Side-chain substitutions in a minibinder against a SnoaL-like protein

The target is a SnoaL-like domain-containing protein from Actinomycetes: MLTPEIIAAREQVLAAHLDGESAKDVDAVLATFGGEPAYDLVSAGKTVRGSDDVRKFLQTFFDSMGPNTHIGEAFYHGDDATAVEVLTVFPDGFDGQQTGQVVEVRSMGVFLFDGAEMHTEKLYADVTPLVPFMPWLLDD

The starting binder has 68 residues and three helices: MKEKMKELREKIIKIRRLMKDLRGPEQREELKKARKEWAELMDEFKELRKEFLKEGGTLNEFRREMMP

Predicted structure:
């Protein structure tokens, strides 16, 4: 049952999760999952599951991009999940080389919860820029 | 809290627009300064959001104030 207390607890988890990602802090991000974590890369049809594999994924994910900040622009709470419209701003450009303009991308995350414990992030994003660092995204 | 949020929002809007407008090699140092200010404002944004939630606010309420 979705109560104000559960919503508030979920929002604390989501804020910490987005901040951890903005800081490129793998430990902080993993700490927002309440058990075995999973990333469902929906646009690529790939799932990364378990602490070891998610840690490796997050490290590659963070290393592939320049400094950025994830800003939640809308939060839609349901019984089992919260959907979040995310604006990500790369002030130094996508790869952080400071040779281009600021980059802004929009995506959606659907965060699955058991009560107040997050267990899965479903990422609806254009993963094309990640392919050079994660060629397995193109595997069948 | 609300006054701090309005001041921060105005600074964020201004710097975000500035970063998009600074384009040529002759504006390189100005862009570098703007990027640094953006990073500082994002640190303030995160701390203010933390305080707002601690006082019982919601993320959608925070967003509506910061991104009307």
């Amino acid at each position: 049952m979705l109560t104000p207390e559960i919503i508030a607890a979920r929002e604390q988890v989501l804020a910490a999760h987005l901040d951890g990602e903005s800081a490129k802090d793998v430990d902080a991000v993993l700490a927002t999952f309440g058990g075995e974590p999973a990333y469902d890369l929906v646009s690529a049809g790939k799932t990364v599951r378990g602490s070891d594999d998610v840690r490796k994924f997050l490290q590659t994910f963070f290393d592939s991009m320049g400094p950025n900040t994830h800003i939640g622009e809308a939060f839609y709470h349901g019984d089992d999940a919260t959907a979040v419209e995310v604006l990500t701003v790369f002030p130094d450009g996508f790869d952080g080389q400071q040779t281009g303009q600021v980059v802004e991308v929009r995506s959606m995350g659907v965060f699955l919860f058991d009560g107040a414990e997050m267990h899965t992030e479903k990422l609806y994003a254009d993963v094309t820029p990640l392919v050079p660092f994660m060629p397995w995204l193109l595997d069948d | 809290m609300k006054e701090k949020m309005k001041e921060l929002r105005e600074k964020i809007i201004k710097i975000r627009r500035l970063m998009k407008d600074l384009r040529g090699p002759e504006q390189r140092e100005e862009l570098k300064k703007a990027r640094k200010e953006w990073a500082e404002l994002m640190d303030e944004f995160k701390e203010l959001r933390k305080e707002f939630l601690k006082e019982g606010g919601t993320l959608n309420e925070f967003r509506r104030e910061m991104m009307p």

The site lies largely on the target's strands and loops, where nonpolar Ile71, Phe75, Val89, Pro91 and Val102 sit among acidic Glu73, Asp92 and Glu104. Target Glu11 and Asp19 add a helical edge. No experiments stand behind the structures and outcomes that follow; all are computed predictions. Every substitution is in the binder, and each mutant is compared with the baseline, the best design so far.

The Leu59→Met, Arg63→Trp, Met67→Phe mutant has much lower predicted affinity than the starting design. In helix 3, Met59 keeps leucine's contacts and adds target Ala15. Trp63 reaches target Ile71 but loses arginine's hydrogen bond to the Glu73 backbone, while Phe67 only grazes target Ile71, against which methionine rested. The new rings apparently do not repay these losses.

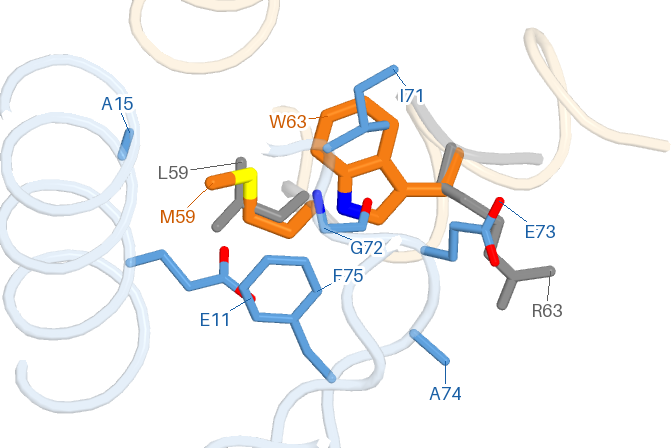
Leu59→Met and Arg63→Trp near target Glu11, Ile71, Glu73 and Phe75, with old side chains gray, new ones orange and target residues blue. Dashes in these pictures mark polar contacts in a single prediction; the discussion ignores those that don't recur across predictions.

If the binder takes on Met19→Val and Lys54→Glu, its engagement is expected to be severely impaired. Met19 in helix 1 lies against target Pro91 and Val102, whereas Lys54 has no lasting contact. The mutant cannot be placed reliably on the target. Valine may be too short to fill methionine's place, although the charge reversal could also contribute.

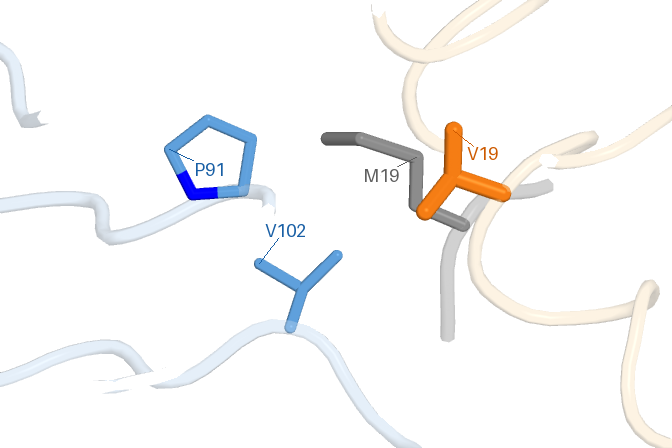
Met19→Val beside target Pro91 and Val102.

Arg35→Gln, Met42→Gly and Arg49→Trp are together predicted to be strongly unfavorable for binding. Helix 2 gives up the salt bridges from Arg35 to target Asp92 and from Arg49 to target Asp19, along with the Met42 contact with target Thr69. Glycine also tends to destabilize helices. No dependable bound structure emerges to separate these effects.

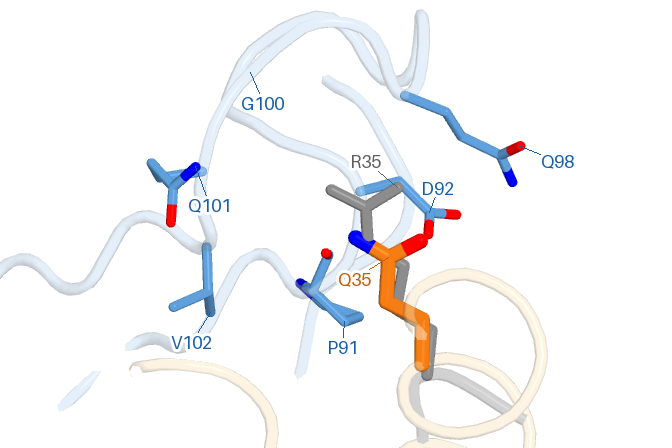
Arg35→Gln, overlaid on the baseline pose, near target Pro91, Asp92 and Gly100.

For the Met19→Tyr, Arg23→Ala, Leu53→Lys mutant, computed affinity falls sharply. A rigid ring replaces flexible methionine beside target Pro91 and Val102, and alanine removes the long side chain that met target Gln101. Leu53 only brushed the target's helical edge. Tyrosine may fit poorly, but the mutant's position is too uncertain to tell.

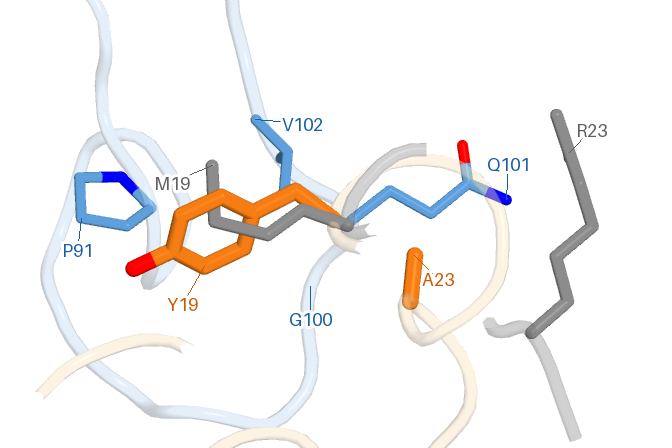
Met19→Tyr and Arg23→Ala near target Pro91, Gln101 and Val102.

With Arg16→Tyr, Met19→Val and Leu59→Lys, modelled engagement is greatly impaired, and the binder has no well-defined placement. Tyrosine removes a positive charge near target Arg106, but cannot replace the salt bridge to target Glu104. Lysine puts a charge where leucine met target Phe75, and position 19 is shortened again. Any of these could be costly.

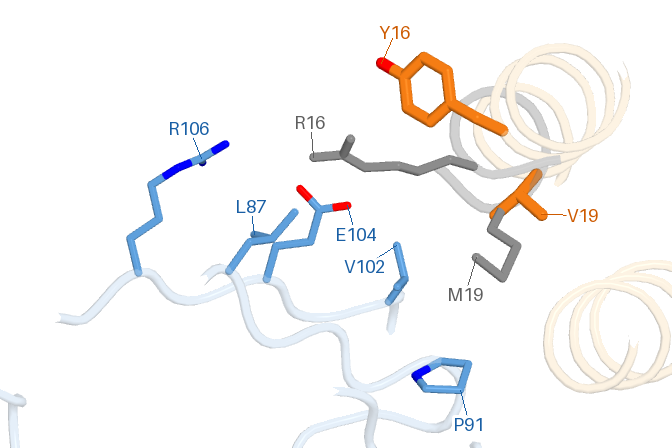
Arg16→Tyr and Met19→Val, overlaid on the baseline pose, near target Pro91, Val102, Glu104 and Arg106.

The predicted effect of Leu22→Ile with Arg49→Leu is highly unfavorable. Loop residue Leu22 has no consistent target partner, so removing the Arg49 salt bridge to target Asp19 is the more obvious explanation. The mutant complex is uncertain, however, and branched isoleucine might also disturb the loop.

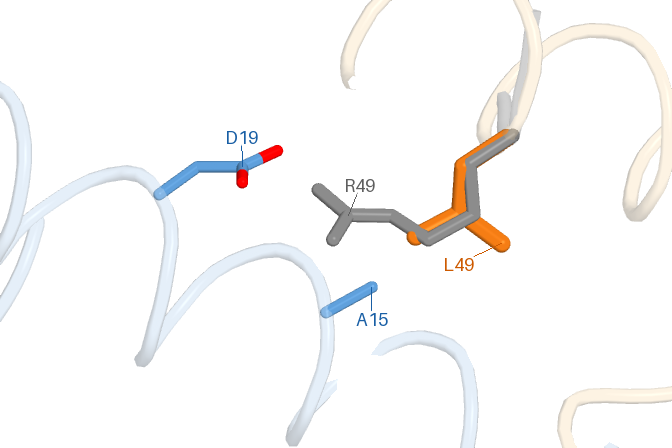
Arg49→Leu, overlaid on the baseline pose, beside target Ala15 and Asp19.

The Met19→Ile, Trp38→Tyr, Asn60→Phe mutant's predicted affinity decreases steeply, and its binding geometry is unresolved. In the baseline, Trp38 spans target Ile71, Val89 and Pro91, a nonpolar patch that the smaller tyrosine may cover less well. Asn60 hydrogen-bonds to the backbone of target Phe75, which a phenylalanine side chain cannot do.

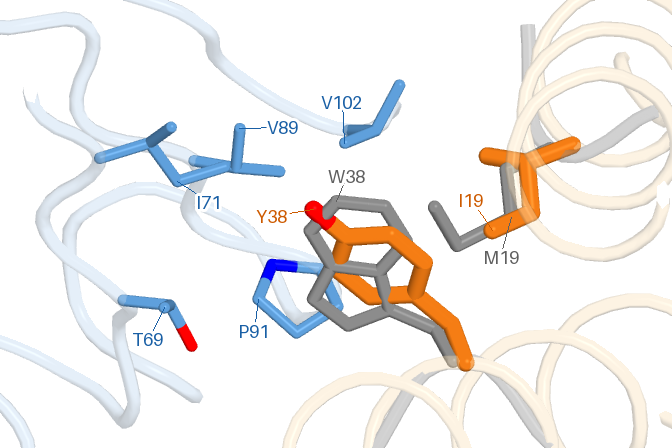
Trp38→Tyr and Met19→Ile, overlaid on the baseline pose, near target Ile71, Val89, Pro91 and Val102.

If the binder acquires Arg23→Leu, Lys46→Met and Leu53→Ala, its engagement is expected to be much weaker. Met46 still lies against target Asp19, but Leu23 trades the contact with target Gln101 for a faint one with Gly100, and Ala53 has no steady partner. Unchanged Arg35 also loses its hydrogen bond to the target Gly100 backbone, suggesting that the disturbance spreads.

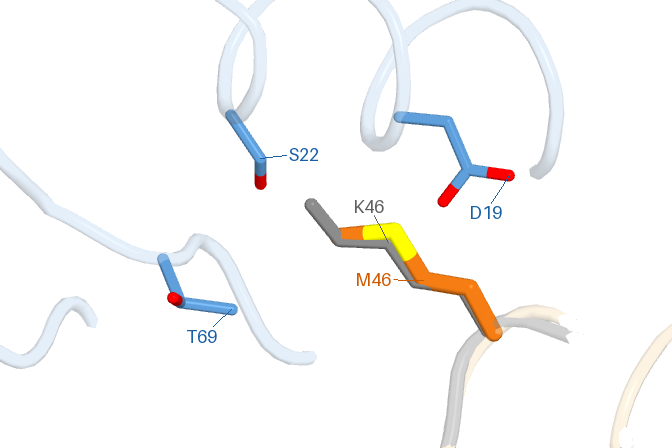
Lys46→Met near target Asp19, Ser22 and Thr69.

Leu53→Thr with Leu59→Met is computed to be unfavorable for binding. Met59 preserves the backbone hydrogen bond to target Glu11 and the packing against Glu11 and Phe75. Thr53 loses only light contacts with target Glu11, Gln12 and Ala15, so the contacts explain little of the decline.

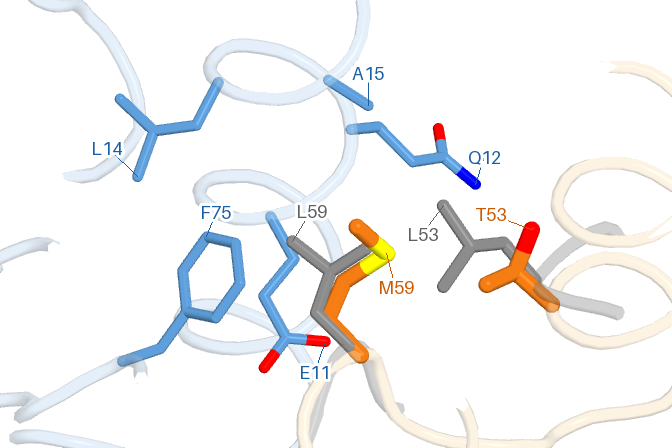
Leu59→Met and Leu53→Thr near target Glu11, Gln12, Ala15 and Phe75.

The Lys20→His, Lys46→Ile mutant's predicted affinity increases, and it becomes the baseline. His20 stays against target Val102 and Glu104, with a hydrogen bond to Glu104 replacing the salt bridge. Ile46 retains the contact with target Asp19, while Met67 loses target Glu73. Both new side chains are less flexible than lysine and may cost less to immobilize, but neither can be credited alone.

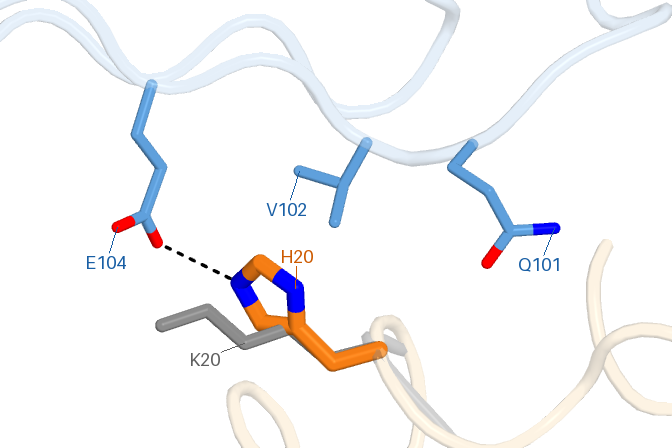
Lys20→His beside target Gln101, Val102 and Glu104.

Adding Arg16→His and Arg63→Lys to this baseline is expected to impair engagement severely. His16 offers target Glu104 a hydrogen bond in place of a salt bridge, and Lys63 loses the hydrogen bond to the target Glu73 backbone. Elsewhere, Met19 leaves target Pro91 and Arg35 loses its bridge to target Asp92. With Lys20 already gone, the charge at position 16 may be hard to spare.

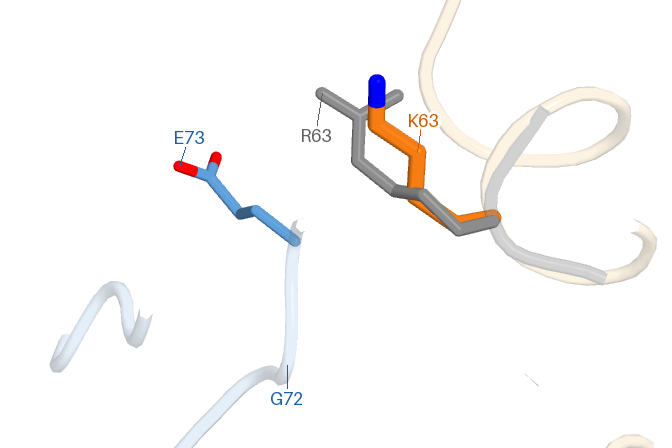
Arg63→Lys beside target Gly72 and Glu73.

The combination of Arg16→Lys, Leu41→Ala and Leu59→Tyr is predicted to be very unfavorable, and yields no trustworthy complex. Lysine has less reach than arginine toward target Glu104, and tyrosine may crowd leucine's place beside target Glu11 and Phe75. Leu41 makes no regular target contact, so any effect there may come through the binder's fold.

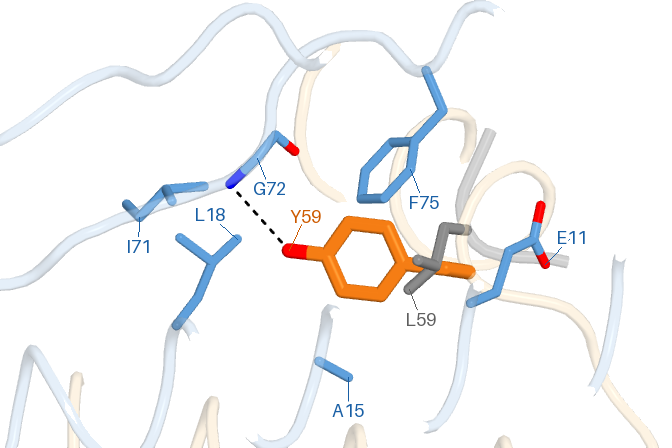
Leu59→Tyr near target Glu11, Ala15, Leu18 and Phe75.

In the Met19→Phe, Leu22→His, Arg23→Val mutant, modelled affinity decreases. Phe19 keeps target Val102 but loses Pro91, positions 22 and 23 no longer meet target Gln101, and His20 slips off target Val102. Thinner coverage of these target loops plausibly accounts for the result.

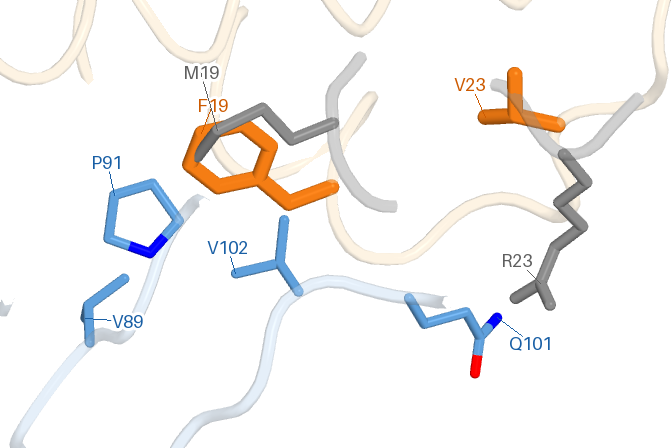
Met19→Phe and Arg23→Val near target Pro91, Gln101 and Val102.

If the binder takes on Arg35→Phe, Ile46→Lys and Asn60→Leu, predicted engagement is far poorer, with no clear bound arrangement. Phenylalanine cannot reproduce arginine's bonds to target Asp92 and the Pro91 and Gly100 backbones, nor can leucine reproduce asparagine's bond to the target Phe75 backbone. These losses may compound the reversal of the earlier substitution at position 46.

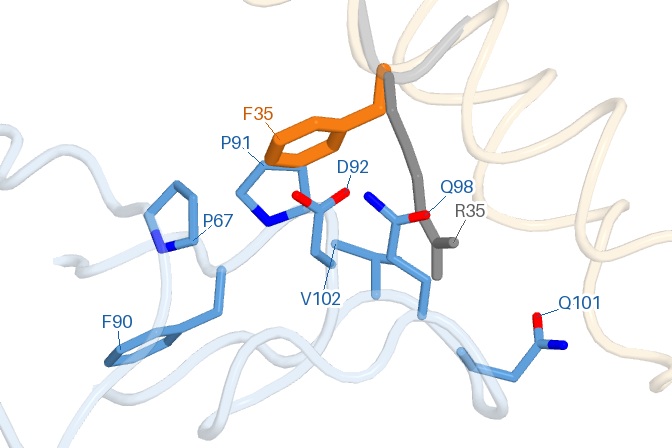
Arg35→Phe, overlaid on the baseline pose, near target Pro91, Asp92 and Gln98.

Gly24→Phe, Ala39→Phe and Arg63→Val are jointly predicted to favor binding, and all enter the baseline. Where Ala39 had no stable contact, Phe39 reaches target Pro67, Asn68 and Pro91. Phe24 finds no steady partner, and Val63 still touches target Glu73 without the hydrogen bond. New hydrogen bonds join Trp38 to target Thr69 and the His20 backbone to target Gln101. The surface added by Phe39 is a plausible contributor, though it is not tested alone.

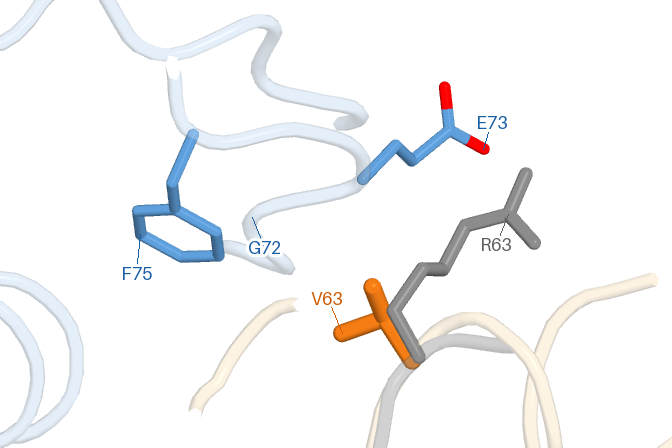
Arg63→Val near target Gly72, Glu73 and Phe75.

The Leu31→Met, Arg49→Asp mutant's computed affinity decreases. Position 31 makes only glancing contacts before and after. Asp49, however, puts a negative charge beside target Asp19, probably turning a salt bridge into a repulsion. The His20 backbone also loses its bond to target Gln101.

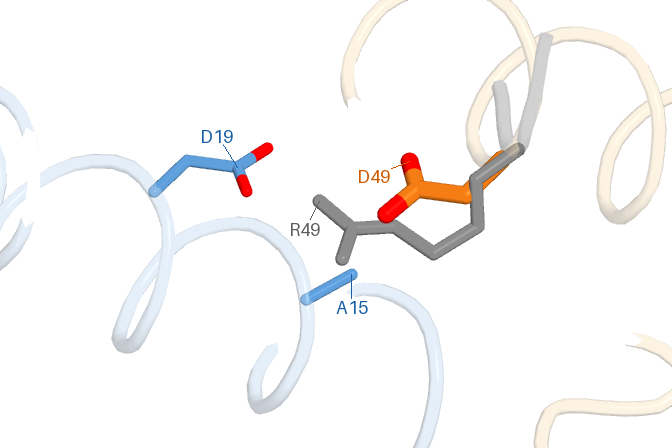
Arg49→Asp beside target Ala15 and Asp19.

With Leu31→Tyr, Arg35→Val and Glu55→Leu, engagement is expected to be enhanced, and the substitutions are kept. Leu31 only skimmed target Gly100; Tyr31 lies against target Pro91, Thr99 and Gly100 and hydrogen-bonds to the Pro91 backbone. Val35 gives up arginine's polar bonds and retains only Pro91, while position 55 stays out of steady contact. Arg28 gains target Thr99, although Trp38 loses target Pro91 and His20 its bond to target Gln101. Tyrosine appears to take over part of arginine's role from one helical turn away.

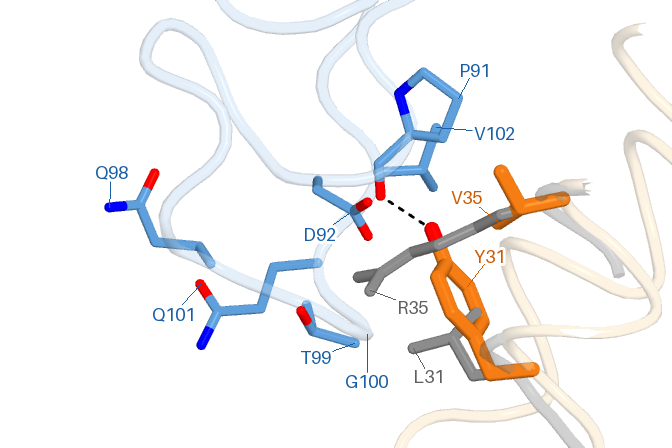
Arg35→Val and Leu31→Tyr near target Pro91, Asp92, Thr99 and Gly100.

The best design carries Lys20→His, Gly24→Phe, Leu31→Tyr, Arg35→Val, Ala39→Phe, Lys46→Ile, Glu55→Leu and Arg63→Val. Its interface is confidently modelled, and it is predicted to bind far better than the starting design. Its sequence is: MKEKMKELREKIIKIRRLMHDLRFPEQREEYKKAVKEWFELMDEFIELRKEFLKLGGTLNEFVREMMP

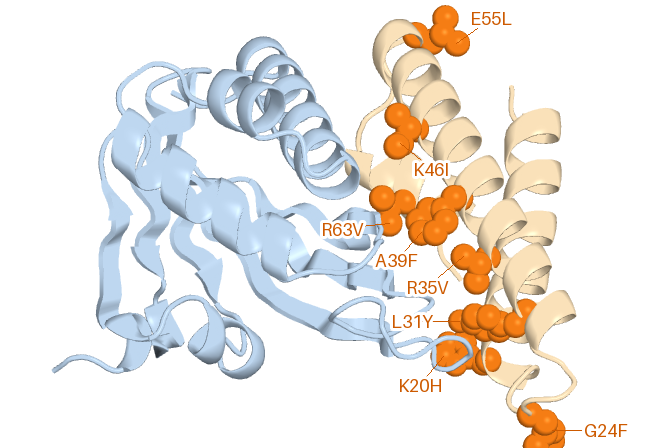
The final complex, with the target pale blue, the binder pale orange and side chains that differ from the start as orange spheres.

For this target, the predictions favor a largely nonpolar, aromatic face on helix 2. Binder Trp38 and Phe45 cover target Ile71, Met42 meets target Thr69, and Tyr31, Val35 and Phe39 gather around target Pro91. Polar partners flank this face: Arg16 and His20 for target Glu104, Arg49 for target Asp19, where Ile46 also rests, and Asn60 for the target Phe75 backbone.

The predictions also favor keeping flexible, nonpolar Met19 beside target Pro91 and aliphatic Leu59 beside target Phe75. Every mutant that replaces either fares worse, though always in company with other substitutions. They argue against an acidic side chain facing target Asp19, and against removing Arg35 without another hydrogen-bond donor for the target Pro91 backbone. Valine can serve at binder positions 35 and 63, in each case in a mutant that adds aromatic contact elsewhere.